The target is a CBS domain-containing protein from Bacillota, and the binder is a nanobody.

Target sequence: MNVAFFLTPKSEVITLEKKFTVGQALEVMKQHKYTSLPVLDEKGRYVDTLSEGDILWHLKDHCNYSIEIIEQQSLRKIKRHYNINAISIGSSIDSIIDMASTQAYVPVVDDQNIFIGIIKRSDIIHYCMTRINNKEATMIS

Starting nanobody sequence: EVQLVESGGGLVQAGESLRLSCAASGSTDKFTYMGWYRQPPGKQREGVAAIIDDEDIYYAESVKGRFAISKANAKNTVYLQMNSLRPEDTAVYYCKVSNRRGSYWGQGTQVTVSS

Computed backbone of the complex, before any changes:
Amino acid sequence: MNVAFFLTPKSEVITLEKKFTVGQALEVMKQHKYTSLPVLDEKGRYVDTLSEGDILWHLKDHCNYSIEIIEQQSLRKIKRHYNINAISIGSSIDSIIDMASTQAYVPVVDDQNIFIGIIKRSDIIHYCMTRINNKEATMIS
Amino acid sequence: EVQLVESGGGLVQAGESLRLSCAASGSTDKFTYMGWYRQPPGKQREGVAAIIDDEDIYYAESVKGRFAISKANAKNTVYLQMNSLRPEDTAVYYCKVSNRRGSYWGQGTQVTVSS
Repeated sequence: MNVAFFLTPKSEVITLEKKFTVGQALEVMKQHKYTSLPVLDEKGRYVDTLSEGDILWHLKDHCNYSIEIIEQQSLRKIKRHYNINAISIGSSIDSIIDMASTQAYVPVVDDQNIFIGIIKRSDIIHYCMTRINNKEATMIS
Repeated sequence: EVQLVESGGGLVQAGESLRLSCAASGSTDKFTYMGWYRQPPGKQREGVAAIIDDEDIYYAESVKGRFAISKANAKNTVYLQMNSLRPEDTAVYYCKVSNRRGSYWGQGTQVTVSS
């Protein structure tokens, strides 16, 4: 089944812009209580995912700077500790089941890398549970 | 509370057409996802067609070129035009709509295609 049928559309997803400062990113994360968010460029293309953990490690590595200085830095300065790749909108839901074990969501893009939305871990898990229940019913017959 | 009114199902012969409609009401929030799913006899529910953010349209491979999804924005209504129907299209068809508050399912409408 195509991943489009499990999508949370981009209009419902909180995202960061790659031109944001660390301070702007932290304010978005605080306001919406998210621990990681997709980062998009000026054309809406998926760049990567930024987590609170990435920022925390950056603070630790630069503890000789004031928080005000760090908050003015570009998100480009923040090392990503996990590589969260997007999948194509043309993908099958079956091809991404394993990602639910390690990621809260899966970013989804089109052929031009334009961010379309996400697939939440909960939606992947729900699909897997439905699939298991159907297999149990078939095996009984 | 969100209410869905589905209509247009029935019994038809192979090669004929049906048009399903699903009218959503009871929310001031825009529905950003509207789609159709079906559950064939003894099988799991599967996606048929979806409109995402009023722009992006996706079809299951099995219905591509035969089915067309469309939307009437002013009415919060999604349609499924089903042409060249086949016996394997026999299923209960469900509409699903989503907004920022959650996802909502219709009660389903039976479509039966006889050979």

Both the complexes and the binding outcomes described here were computed from models; none was measured.

The first trial tested I52M in CDR2 (residues are numbered sequentially along each chain). I52M, when placed in the working design, was predicted to shift binding to the target strongly and unfavorably. Ile52 of the binder had packed against the target's Leu7 and Pro9, two apolar loop residues. With Met52 the model gave no pose that could be trusted, so the contacts cannot show what failed. Methionine is also apolar but longer and more flexible, and it may fill the same space less well. Ile52 stayed.

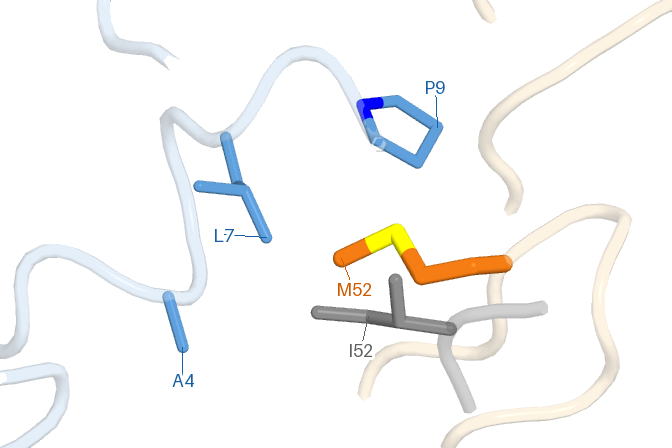
Close-up of I52M, with the old side chain in gray, the new one in orange and the target's Ala4, Leu7 and Pro9 in blue. Throughout, dashed lines are the polar contacts of just the one model drawn; the description keeps to bonds found in a majority of the models.

The second trial combined T32E in CDR1 with N99L in CDR3. T32E/N99L was predicted to make the nanobody bind the target much worse. Thr32 had hydrogen-bonded to the target's Glu12 and packed against it, while Asn99 sat only loosely near the same residue. The double variant had no dependable pose. Glu32 would have brought a second negative charge towards Glu12, a likely source of repulsion, but the two swaps were never separated and Leu99 may have contributed. Neither was kept.

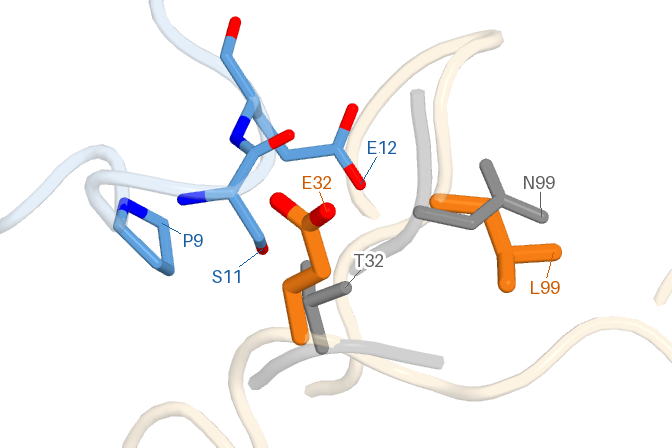
Close-up of T32E/N99L, laid onto the earlier design's pose, with the target's Pro9, Ser11 and Glu12.

The third trial paired I52P with K96D, the latter in CDR3. In this nanobody, I52P/K96D was predicted to reduce binding greatly. Ile52 had its packing on the target's Leu7 and Pro9; Lys96 made only slight contact with the target's Phe5. The model settled on no reliable placement for the variant. Proline is smaller than isoleucine and restricts the backbone, which may have disturbed CDR2, though the share owed to Asp96 is unknown. The working design was still the starting sequence.

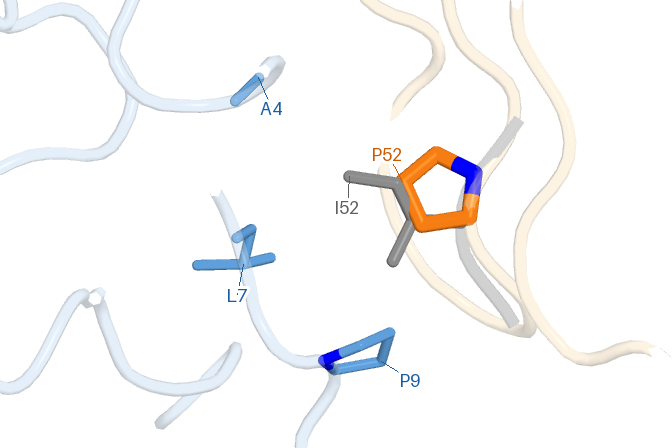
Close-up of I52P from the I52P/K96D variant, laid onto the earlier design's pose, with the target's Ala4, Leu7 and Pro9.

The fourth trial returned to position 52 with I52F alone. I52F, when placed in the working design, was predicted to shift binding unfavorably, and by a large margin. The isoleucine's packing on Leu7 and Pro9 of the target gave way to a model without a credible pose. Phenylalanine keeps the apolar character but is bulkier, so size is a plausible reason for the loss. Ile52 was retained.

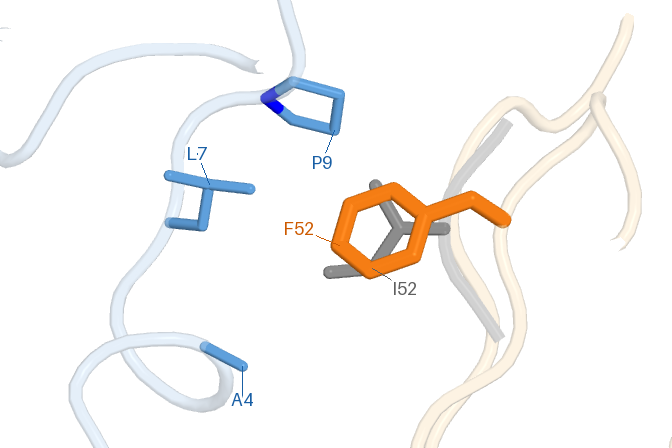
Close-up of I52F, with the target's Ala4, Leu7 and Pro9.

The fifth trial made the swap Y58F, near the end of CDR2. Y58F was predicted to make the nanobody bind the target better. Tyr58 had packed on the target's Ala4 and Ile89, and Phe58 packed on the same two residues. The hydroxyl had made no hydrogen bond to the target, so its removal probably cost little. Elsewhere, the binder's Asp53 gained a hydrogen bond to the backbone of the target's Lys10. Phe58 entered the working design.

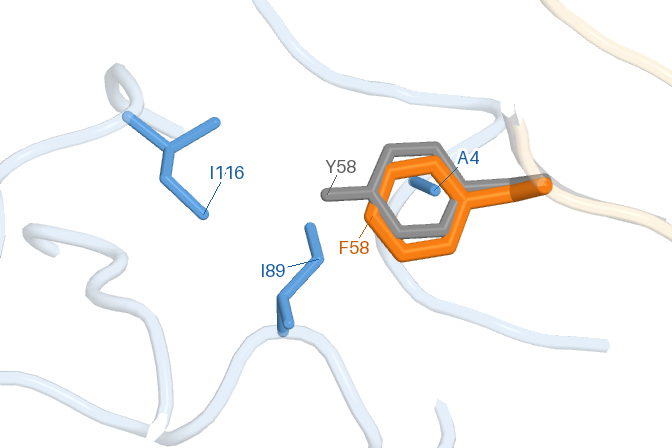
Close-up of Y58F, with the target's Ala4, Ile89 and Ile116.

The sixth trial tested E55R, also in CDR2. In this nanobody, E55R was predicted to reduce binding. Glu55 had lightly approached the target's Lys10, whereas Arg55 held no steady contact. The binder's Asp53 also lost its hydrogen bonds to the backbone of Lys10 and Ser11, and its framework residue Gln44 lost its packing on the target's Asn134. Replacing a negative charge with a positive one beside a lysine was probably unfavorable. Glu55 was kept.

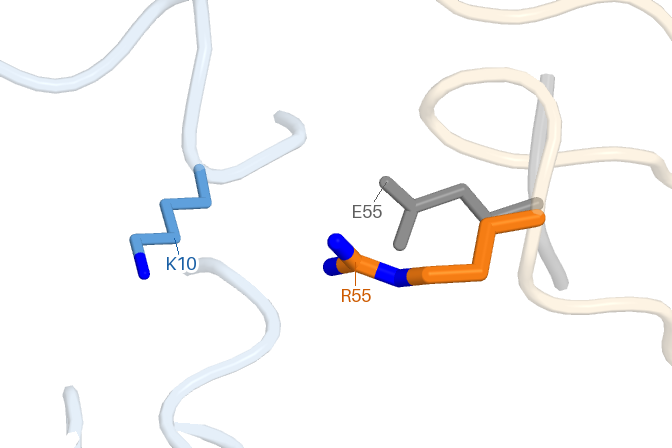
Close-up of E55R, with the target's Lys10.

The seventh trial joined D53W and F58L, both in CDR2. D53W/F58L, when placed in the working design, was predicted to shift binding to the target strongly and unfavorably. Asp53 had hydrogen-bonded to Ser11 and to the backbone of Lys10 and Ser11 on the target, while Phe58 had packed on Ala4 and Ile89. No confident model of the variant emerged. Tryptophan cannot replace the charged carboxylate, which may account for part of the loss, but this pair alone cannot divide the blame. Asp53 and Phe58 remained.

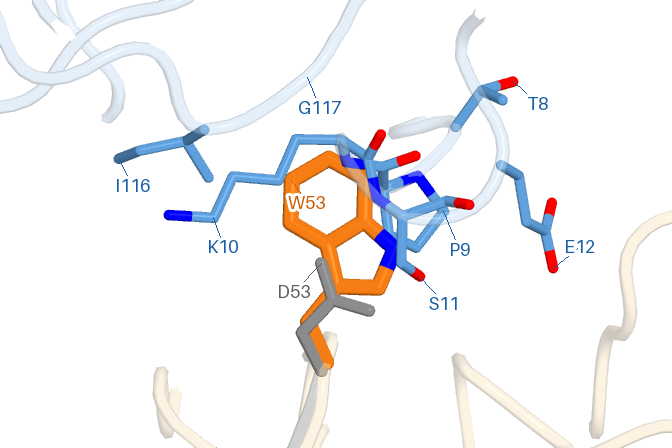
Close-up of D53W from the D53W/F58L variant, laid onto the earlier design's pose, with the target's Thr8, Pro9, Lys10, Ser11, Glu12, Ile116 and Gly117.

The eighth trial placed Y33N in CDR1. Y33N was predicted to make the nanobody bind the target much worse. In the working design Tyr33 lay close to the target's Ala4, Phe5, Leu7 and Pro9, touching each lightly. The asparagine variant yielded no trustworthy pose. Asparagine is smaller, polar and not aromatic, so it is probably a poor substitute beside these mostly apolar neighbors. Tyr33 was left in place.

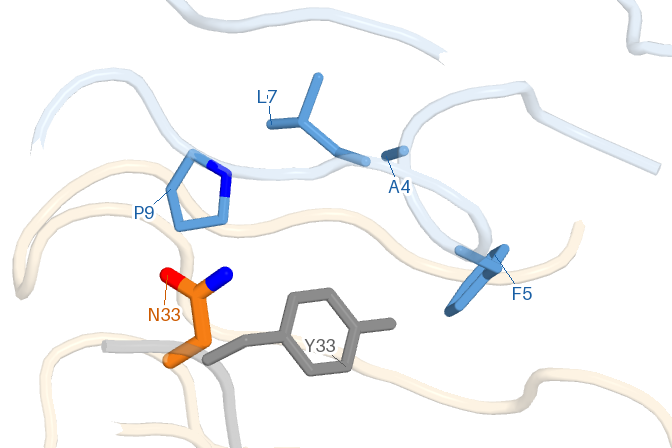
Close-up of Y33N, with the target's Ala4, Phe5, Leu7 and Pro9.

The ninth trial tried N99F in CDR3. In this nanobody, N99F was predicted to reduce binding. Asn99 had grazed the target's Glu12; Phe99 touched Ser11 and Glu12 no more firmly. The binder's Tyr33 gained a hydrogen bond to the backbone of the target's Ala4, but Asp53 lost those to the backbone of Lys10 and Ser11. The larger ring may have shifted the loops without earning solid packing of its own. Asn99 stayed.

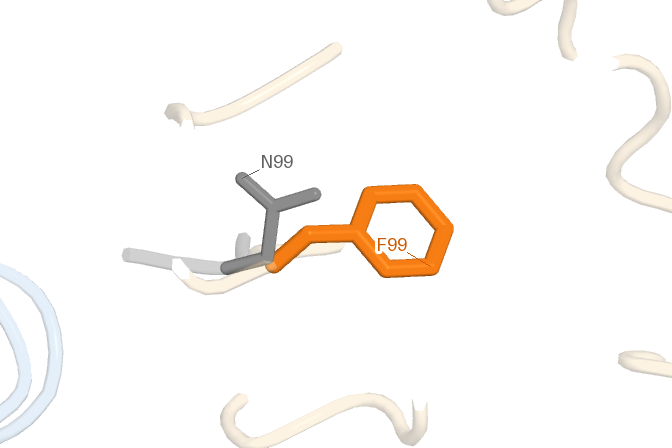
Close-up of N99F, with the old binder laid onto the new pose and no target residue close enough to be drawn.

The tenth trial introduced D56Y in CDR2. D56Y, when placed in the working design, was predicted to shift binding to the target favorably, and by a large margin. Asp56 had made only glancing contact with the target's Ile116, a strand residue. Tyr56 packed on Ile116 and hydrogen-bonded to the loop residue Asp110. The swap removed a negative charge from the neighborhood of Asp110 and supplied an aromatic surface, either of which could have helped. Tyr56 joined Phe58 in the working design.

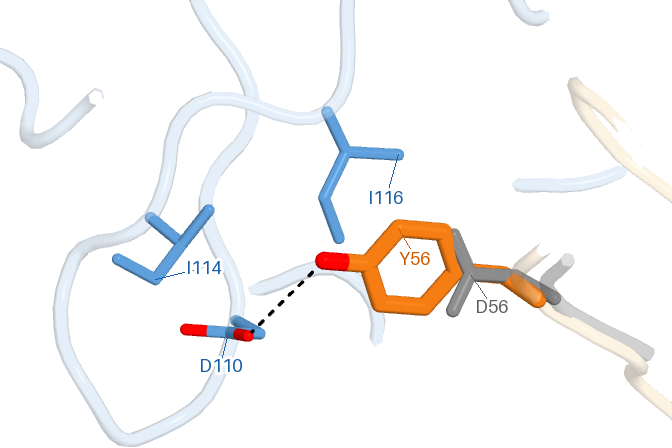
Close-up of D56Y, with the target's Asp110, Ile114 and Ile116.

The eleventh trial changed the same position again, with Y56E. Y56E was predicted to make the nanobody bind the target much worse. Tyr56's hydrogen bond to Asp110 and its packing on Ile116 both disappeared, and Glu56 found no lasting partner on the target. The binder's Thr32 also lost its packing on the target's Pro9. An acid facing Asp110 probably met repulsion, in keeping with the poorer showing of the original Asp56. Tyr56 was retained.

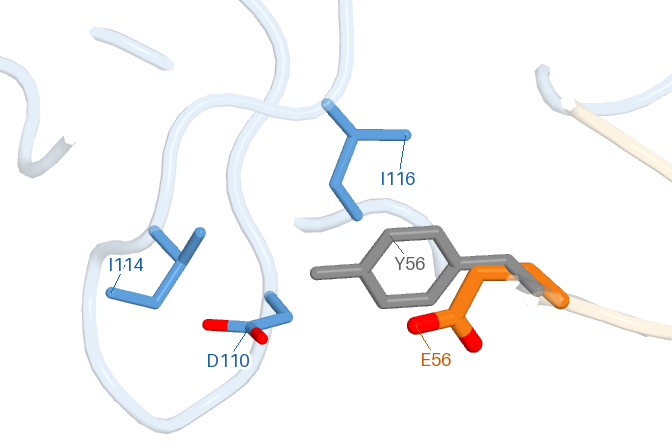
Close-up of Y56E, with the target's Asp110, Ile114 and Ile116.

The twelfth trial combined T32G in CDR1 with F58Q in CDR2. In this nanobody, T32G/F58Q was predicted to boost binding. Thr32 had packed on the target's Pro9 and Glu12 and hydrogen-bonded to Glu12; Gly32 kept a hydrogen bond to Glu12 through its own backbone. Phe58 had packed on Ala4 and Ile89, while Gln58 packed on Asn2, Ala4 and Phe5. In CDR3, Ser98 gained a hydrogen bond to Glu12 and Arg100 lost a backbone one. Glutamine's polarity may suit the neighboring Asn2, but the gain cannot be assigned to either swap. Both were carried forward.

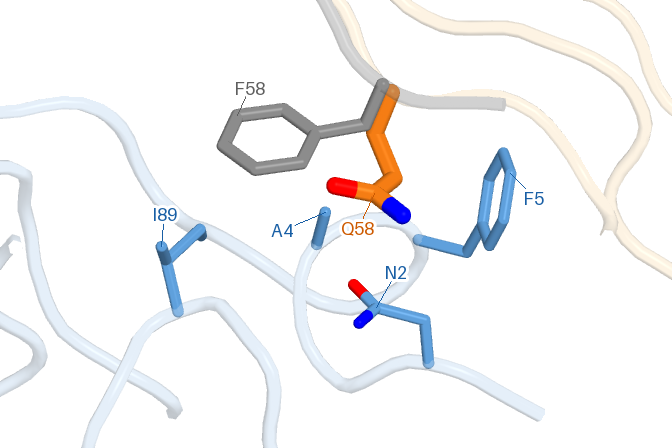
Close-up of F58Q from the T32G/F58Q variant, with the target's Asn2, Ala4, Phe5 and Ile89.

The thirteenth trial tested Y56V. Y56V, when placed in the working design, was predicted to leave binding to the target about where it was. Val56 lost the hydrogen bond to Asp110 and touched Ile116 only lightly. The binder's Gln58 moved too, gaining packing on Ile89 but losing it on Asn2 and Phe5. Valine is smaller than tyrosine but, like it, uncharged, so avoiding an acid here may matter more than keeping the hydrogen bond. Tyr56 remained in the working design.

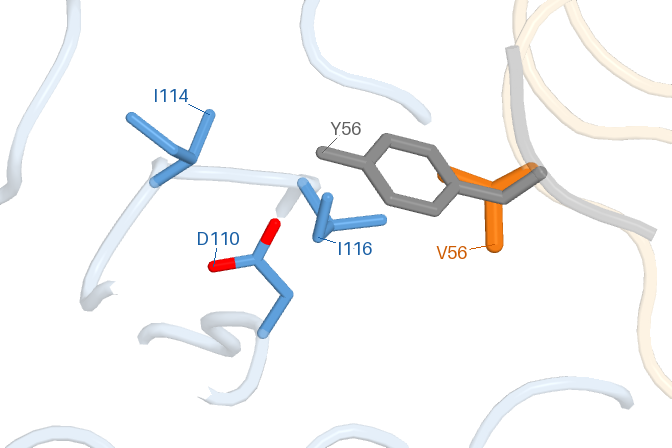
Close-up of Y56V, with the target's Asp110, Ile114 and Ile116.

The fourteenth trial examined D53W on its own. D53W was predicted to make the nanobody bind the target much worse. Asp53's hydrogen bonds to Ser11 and to the backbone of Lys10 and Ser11 were replaced by Trp53 packing on Pro9, Lys10 and Ser11. Gln58 gained a hydrogen bond to Asn2 and Tyr33 one to the backbone of Ala4, yet Gly32 lost its backbone hydrogen bond to Glu12 and Ile52 its packing on Pro9. The added bulk apparently did not compensate for the lost polar contacts. Asp53 was kept.

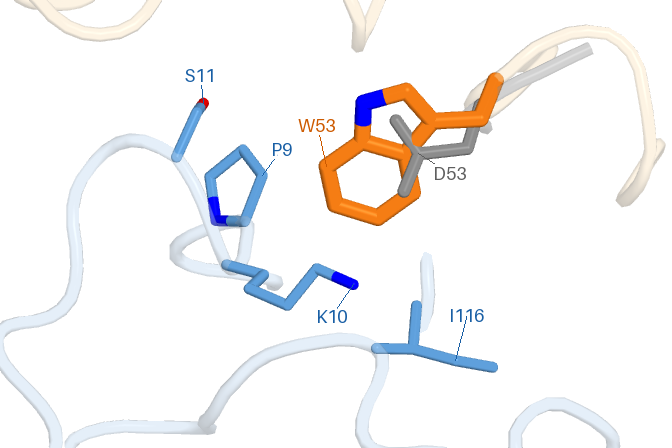
Close-up of D53W, with the old binder laid onto the new pose and the target's Pro9, Lys10, Ser11 and Ile116.

The fifteenth trial made the swap Y59D, at the edge of CDR2. In this nanobody, Y59D was predicted not to alter binding appreciably. Tyr59 had brushed the target's Phe5, and Asp59 did the same. With so little contact on either side of the swap, the position probably contributes little. Tyr59 stayed.

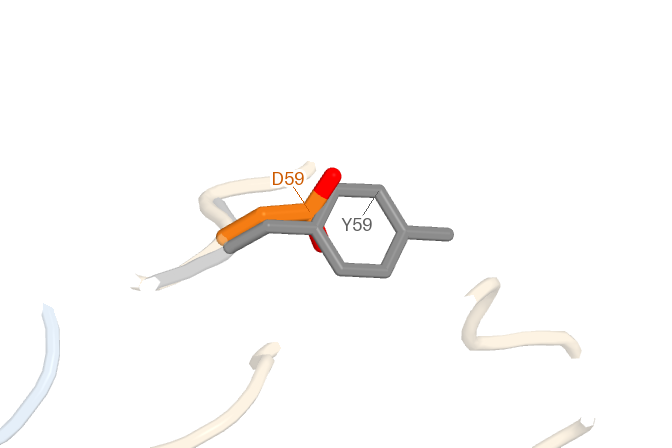
Close-up of Y59D, with no target residue close enough to be drawn.

The best design overall was therefore the one reached in the twelfth trial, carrying T32G, D56Y and Y58Q relative to the start and predicted to bind far better than it.

Final nanobody sequence: EVQLVESGGGLVQAGESLRLSCAASGSTDKFGYMGWYRQPPGKQREGVAAIIDDEYIQYAESVKGRFAISKANAKNTVYLQMNSLRPEDTAVYYCKVSNRRGSYWGQGTQVTVSS

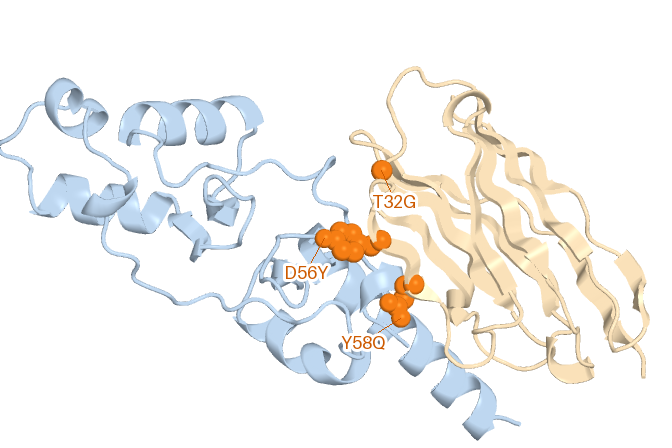
The whole final complex, with the target in pale blue, the binder in pale orange and the side chains that differ from the start as orange spheres.

Taken together, the predictions favor a binder that sets a compact apolar side chain against the target's Ala4, Leu7 and Pro9, and a hydrogen-bonding acid beside Lys10 and Ser11. Ile52 fills the first role: methionine and phenylalanine each failed there alone, and proline failed alongside a second swap. Asp53 fills the other, and tryptophan was a poor replacement even with packing of its own. Tyr33 should stay aromatic, at least in preference to asparagine. Position 56, near Asp110 and Ile116, calls for an uncharged side chain with some apolar surface; tyrosine and valine were predicted to serve about equally, and acids should be avoided. Position 58 accepted phenylalanine in place of tyrosine, and glutamine when paired with T32G; leucine was seen only beside the damaging D53W, so it remains unjudged. Around Glu12, small or polar residues at positions 32, 98 and 99 appear suitable. Phenylalanine at 99 was unfavorable, and glutamate at 32 is a doubtful choice, though it was tried only together with N99L. Arginine at 55, close to Lys10, is best avoided. In the framework, Tyr37 hydrogen-bonds to the backbone of Phe5 and Gln44 to Asn134; neither was varied, so keeping both is the cautious course.